Scientist: The target is a ferredoxin from the Patescibacteria group: MAKSKVITGETVELKIEIDQETCIGCGTCSVIAPDSFELDKNFKSCLKSPIKDNKKTILEAAQSCAVDAIKVIDNRSGKQLWPES

The starting binder is a nanobody, numbered sequentially along its chain: QVQLQESGGGLVQPGGSLRLSCAASGTSIKYGLMGWYRQAPGKERELVASIRAFDITKYAESVEGRFTISRDNVKNTLYLQMNSLKPEDTAMYYCRDYVYNSWGQGTQVTVSS

Colleague: All structures and outcomes here come from computer prediction, not from measurement.

Scientist: The binder's Gly32, in CDR1, only grazes the target's Glu60 and Gln63. Tell me whether Gly32His affects binding.

Colleague: It seems to: predicted binding weakens sharply. No reliable pose emerges, and the old contacts don't explain why. We keep the starting sequence as the working design.

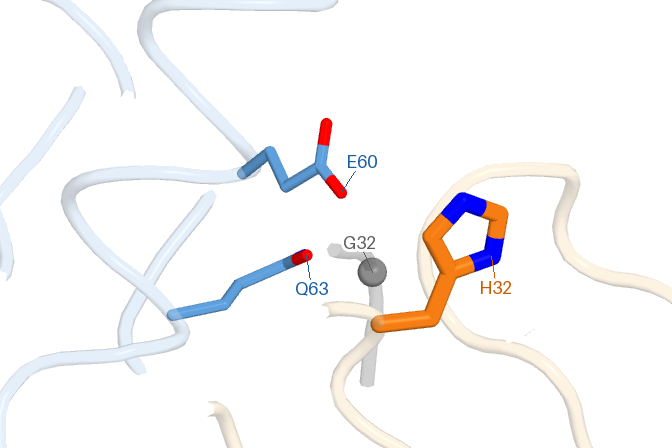
Gly32His beside the target's Glu60 and Gln63, with the old side chain gray, the new one orange and target residues blue. Here and below, any dashes link polar atoms that lie close in one sampled model; a bond that most other predictions lack is treated as absent in the text.

Scientist: Phe54, in CDR2, rests on the target's Thr28, Val31 and Ile32, and Tyr98, in CDR3, on its Glu84. Is binding preserved, improved or reduced following Phe54Pro/Tyr98Ser?

Colleague: Greatly reduced, in the prediction, with no dependable pose. Losing two aromatic rings probably costs packing, but the blame can't be divided.

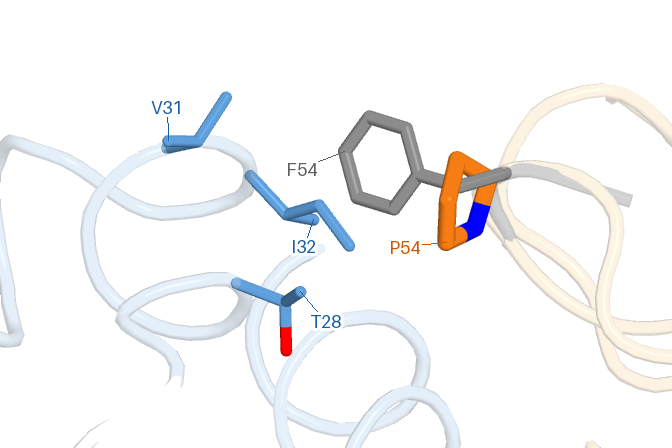
Phe54Pro, overlaid on the earlier pose, with the target's Thr28, Val31 and Ile32.

Scientist: Leu33, in CDR1, touches the target's Trp82 and Gln63, also hydrogen-bonding to Gln63 through its backbone. Arg96, in CDR3, forms a salt bridge with the target's Glu84. Is Leu33Ala/Arg96Phe a downgrade?

Colleague: Yes, a large predicted downgrade, and the binder's placement becomes uncertain. Alanine offers less surface and phenylalanine has no charge; either could matter.

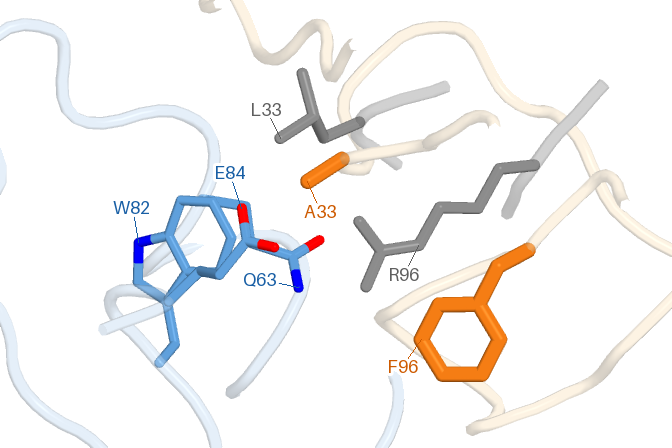
Leu33Ala/Arg96Phe with the target's Gln63, Trp82 and Glu84.

Scientist: Thr27, in CDR1, hardly reaches the target's Lys56. How would Thr27Asp change engagement?

Colleague: It strengthens predicted engagement. Asp27 lies against Lys56 and forms a salt bridge, so pairing opposite charges likely explains the gain. This mutant becomes the working design.

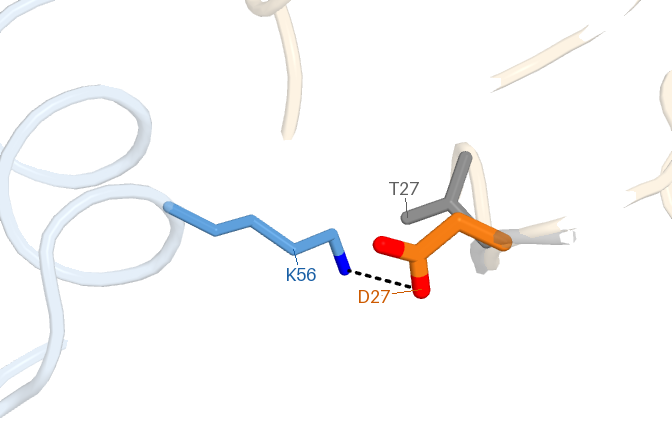
Thr27Asp beside the target's Lys56.

Scientist: Ser28, in CDR1, has a backbone hydrogen bond to the target's Lys56. Arg52, in CDR2, hydrogen-bonds to the target's backbone at Gln63 and Cys65, touches Ala66 and pairs with Asp68. Does Ser28Gly/Arg52His make the binder stick better?

Colleague: No, predicted binding is much worse, without a trustworthy pose. Histidine is shorter and mostly neutral, so probably can't sustain arginine's network. Glycine may also loosen CDR1.

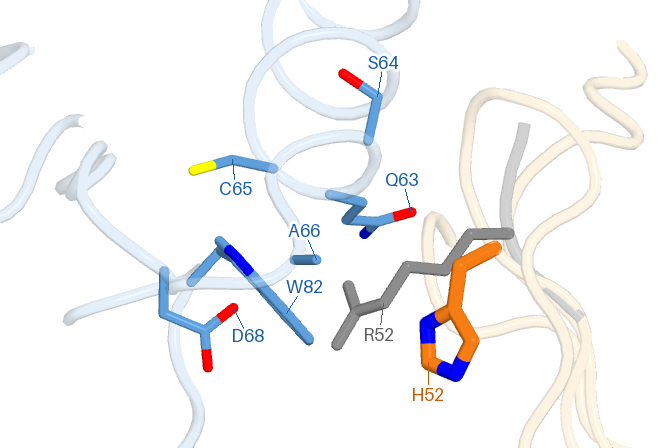
Arg52His, overlaid on the earlier pose, with target residues including Gln63, Cys65, Ala66 and Asp68.

Scientist: Tyr31, in CDR1, lies against the target's Ile32 and Glu60, and Arg96 pairs with its Glu84. Does Tyr31Leu/Arg96Ala affect binding?

Colleague: It seems to: modelled binding falls steeply, and no pose is convincing. A broad ring and a charge disappear together, so neither loss is isolated.

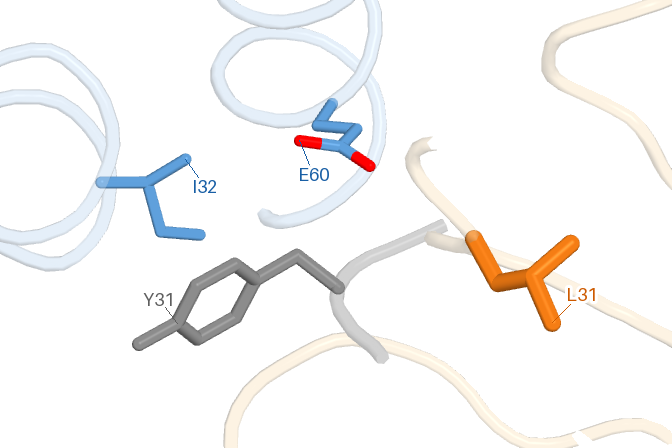
Tyr31Leu, overlaid on the earlier pose, with the target's Ile32 and Glu60.

Scientist: Take that same Tyr31, and Arg52 with its bonds to the target's backbone and Asp68. Is binding preserved, improved or reduced after Tyr31Arg/Arg52Lys?

Colleague: Predicted binding is heavily reduced, with the pose unresolved. Arginine at 31 might suit Glu60 but could cover Ile32 poorly. Lysine keeps the charge at 52, yet lacks arginine's spread of hydrogen-bond donors.

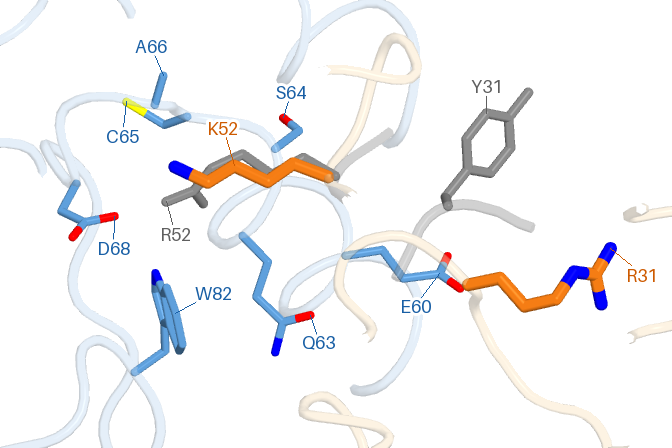
Tyr31Arg/Arg52Lys, overlaid on the earlier pose, with target residues including Glu60, Gln63, Cys65 and Asp68.

Scientist: Phe54 covers the target's Thr28, Val31 and Ile32, while Arg96 meets its Glu84. Should Phe54Leu/Arg96Gln be considered a downgrade?

Colleague: Yes, a severe one by prediction, with no reliable placement. Leucine may cover less of that patch, and neutral glutamine can't form the salt bridge.

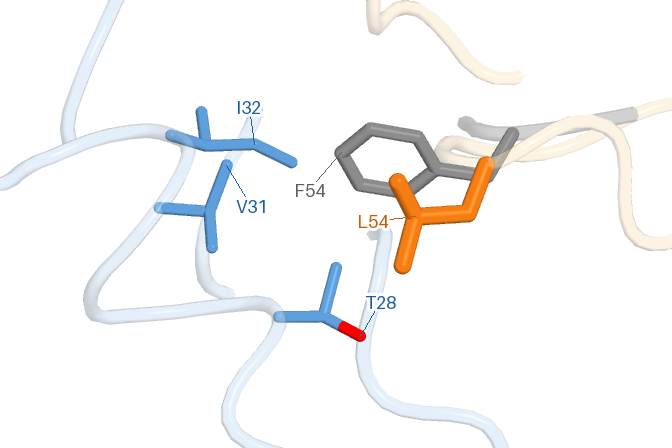
Phe54Leu/Arg96Gln, showing position 54 with the target's Thr28, Val31 and Ile32.

Scientist: Gly32 still just brushes the target's Glu60 and Gln63. Tyr98 touches its Glu84 and now has a backbone hydrogen bond to Gln63. How would Gly32His/Tyr98Asn change engagement?

Colleague: It strengthens computed engagement, giving a new working design. His32 presses against Glu60 and hydrogen-bonds to it, which plausibly helps. Asn98 keeps the backbone bond but leaves Glu84. Elsewhere, Val99 gains contact with Glu60, while Asp27 loses its packing against Lys56 and Leu33 its bond to Gln63. Gly32His alone fared badly before Asp27 was present, so its effect apparently depends on context.

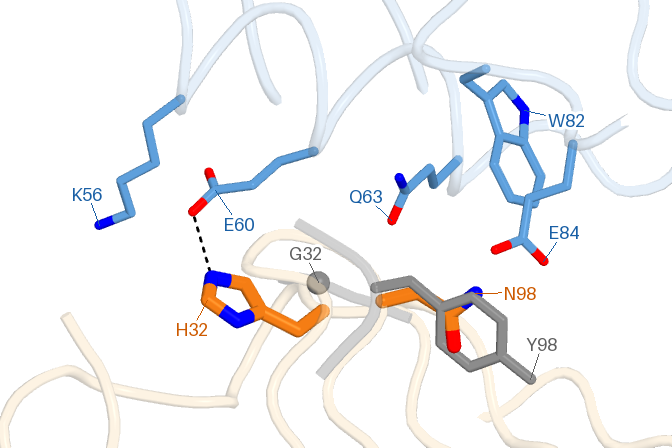
Gly32His/Tyr98Asn with the target's Lys56, Glu60, Gln63, Trp82 and Glu84.

Scientist: Leu33 touches the target's Gln63 and Trp82, and Val99, in CDR3, its Glu60. Does Leu33Lys/Val99Ile make the binder stick better?

Colleague: Yes, predicted binding improves, and both mutations carry forward. Lys33 keeps only the Trp82 contact, while Ile99 spans Leu59, Glu60 and Gln63. Isoleucine's extra carbon may fit that helix more fully, though neither mutation is tested alone.

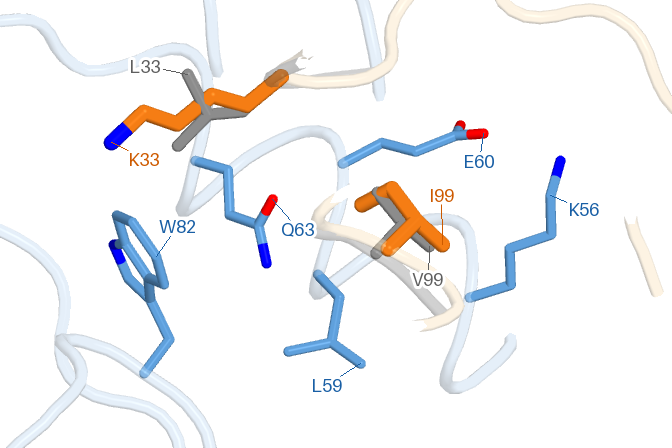
Leu33Lys/Val99Ile with the target's Lys56, Leu59, Glu60, Gln63 and Trp82.

Scientist: Tyr31 still meets the target's Ile32 and Glu60. Arg52 keeps its backbone bonds and Asp68 bridge, and lies against Cys65 and Ala66. Tell me whether Tyr31Ser/Arg52Lys affects binding.

Colleague: It seems to: expected binding drops a long way, leaving no credible pose. Serine is probably too small to replace the ring, and lysine may again hold fewer partners.

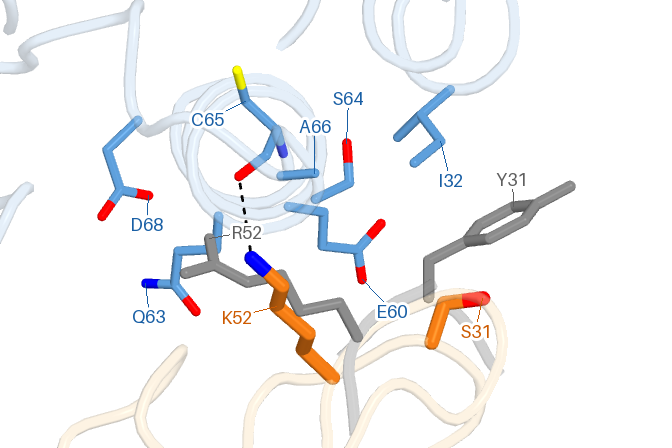
Tyr31Ser/Arg52Lys with target residues including Ile32, Glu60, Cys65 and Asp68.

Scientist: His32 hydrogen-bonds to the target's Glu60, and Arg52 has that same network. Is binding preserved, improved or reduced with His32Gly/Arg52Lys?

Colleague: Much reduced, as modelled. Lys52 still bonds to the backbone of Gln63 and Cys65, but loses the Asp68 bridge and the packing against Cys65 and Ala66. Gly32 gives up the Glu60 bond. Those losses seem to outweigh contacts regained by Asp27 and Ser28 with Lys56, and by Lys33 with Gln63.

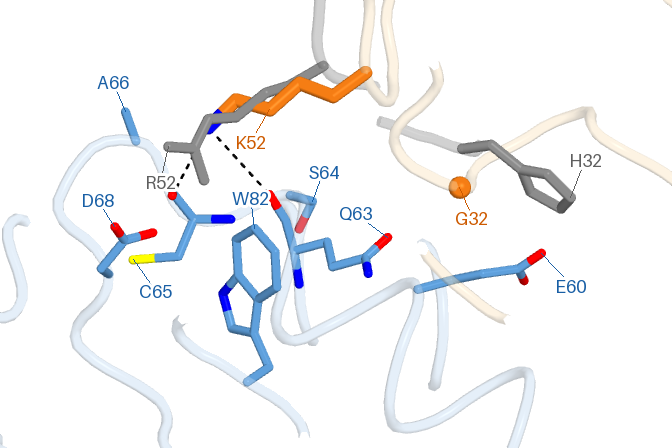
His32Gly/Arg52Lys with target residues including Glu60, Gln63, Cys65, Ala66 and Asp68.

Scientist: Asp27 pairs with the target's Lys56, while Asn98 now only skims its Gln63, Trp82 and Glu84. Is Asp27Asn/Asn98Val a downgrade?

Colleague: Yes, a major predicted downgrade, with the pose in doubt. Asparagine removes the charge facing Lys56, a plausible cause, although branched valine might also disturb CDR3.

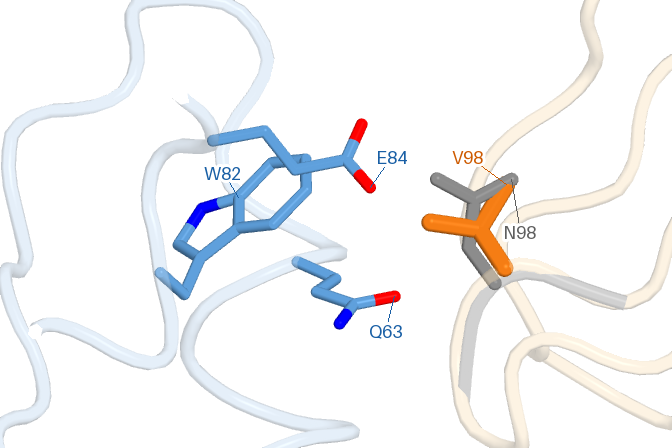
Asn98Val, overlaid on the earlier pose, with the target's Gln63, Trp82 and Glu84.

Scientist: Lys33 lies on the target's Trp82, and Tyr100, in CDR3, on its Lys56. How would Lys33Ile/Tyr100Asn change engagement?

Colleague: It greatly weakens predicted engagement, and no pose is secure. Isoleucine branches nearer the backbone than leucine or lysine and may fit poorly, or the missing tyrosine ring may be responsible.

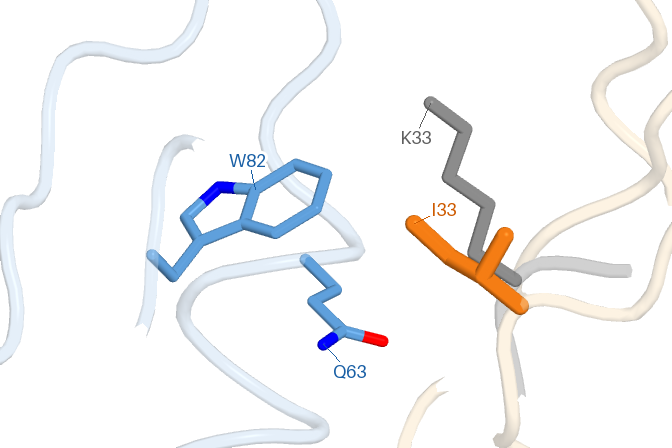
Lys33Ile with the target's Gln63 and Trp82.

Scientist: Again, Asp27 bridges to the target's Lys56, and Asn98 scarcely meets its Gln63, Trp82 and Glu84. Does Asp27Glu/Asn98Tyr make the binder stick better?

Colleague: Yes, computed binding improves, and this becomes the working design. Glu27 keeps the bridge and adds packing against Lys56, despite nearing the like-charged Glu60. The restored Tyr98 lies against Trp82 and Glu84 and bonds to Gln63 through its backbone, while Ile99 loses Gln63. Either longer side chain could account for the gain.

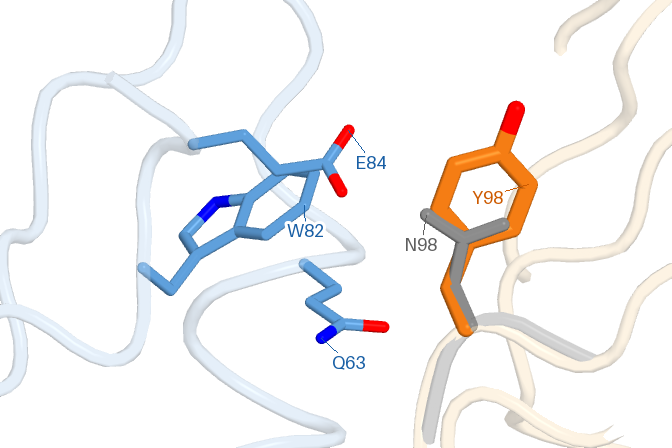
Asn98Tyr with the target's Gln63, Trp82 and Glu84.

Scientist: Phe54 still covers the target's Thr28, Val31 and Ile32. Does Phe54Leu by itself affect binding?

Colleague: It seems to: predicted binding weakens greatly. Leu54 touches only Thr28, losing Val31 and Ile32. Being hydrophobic apparently isn't enough without the ring's reach. Phe54 stays.

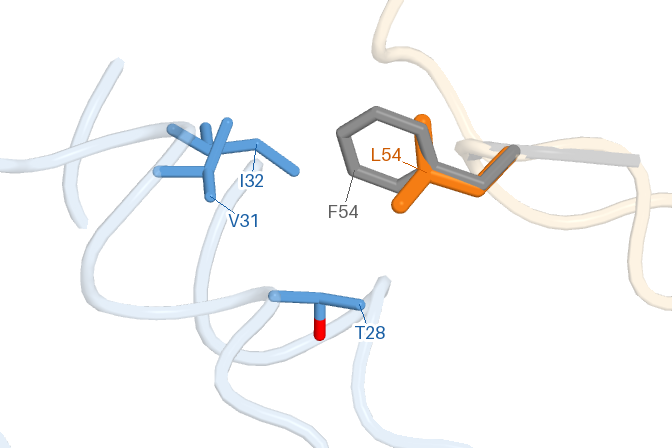
Phe54Leu with the target's Thr28, Val31 and Ile32.

Scientist: Which design is best overall?

Colleague: The one carrying Thr27Glu/Gly32His/Leu33Lys/Val99Ile. It is predicted to bind far better than the start, with a confidently modelled interface: QVQLQESGGGLVQPGGSLRLSCAASGESIKYHKMGWYRQAPGKERELVASIRAFDITKYAESVEGRFTISRDNVKNTLYLQMNSLKPEDTAMYYCRDYIYNSWGQGTQVTVSS

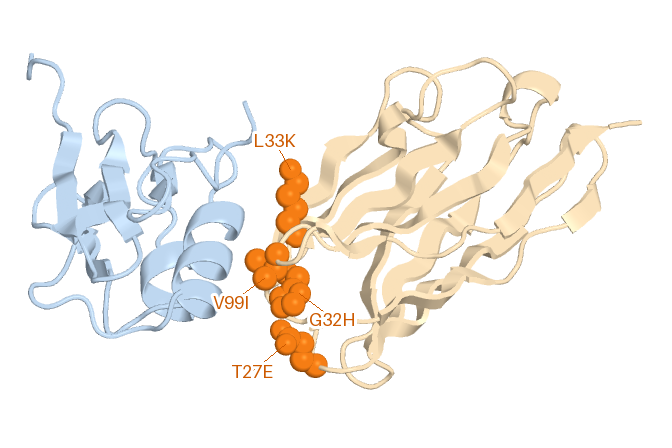
The final complex, with the target pale blue, the binder pale orange and side chains differing from the start as orange spheres.

Scientist: What does this target want from a binder?

Colleague: The predictions favor an acidic residue at binder position 27, facing the target's Lys56, and phenylalanine at 54, spanning its Thr28, Val31 and Ile32. Single mutations support both.

The remaining preferences rest on combined mutations. They favor arginine at 52 for the target's backbone and Asp68, arginine at 96 for Glu84, and tyrosine at 31 against Ile32 and Glu60. His32 can bond to Glu60 in a suitable context, and Ile99 covers Leu59 and Glu60. Lys33 and Tyr98 both meet Trp82, although those positions tolerate some alternatives.

The predictions argue against shrinking the ring at 54, neutralizing 27 or 96, and replacing Tyr31 or Arg52, even when lysine preserves the arginine's charge.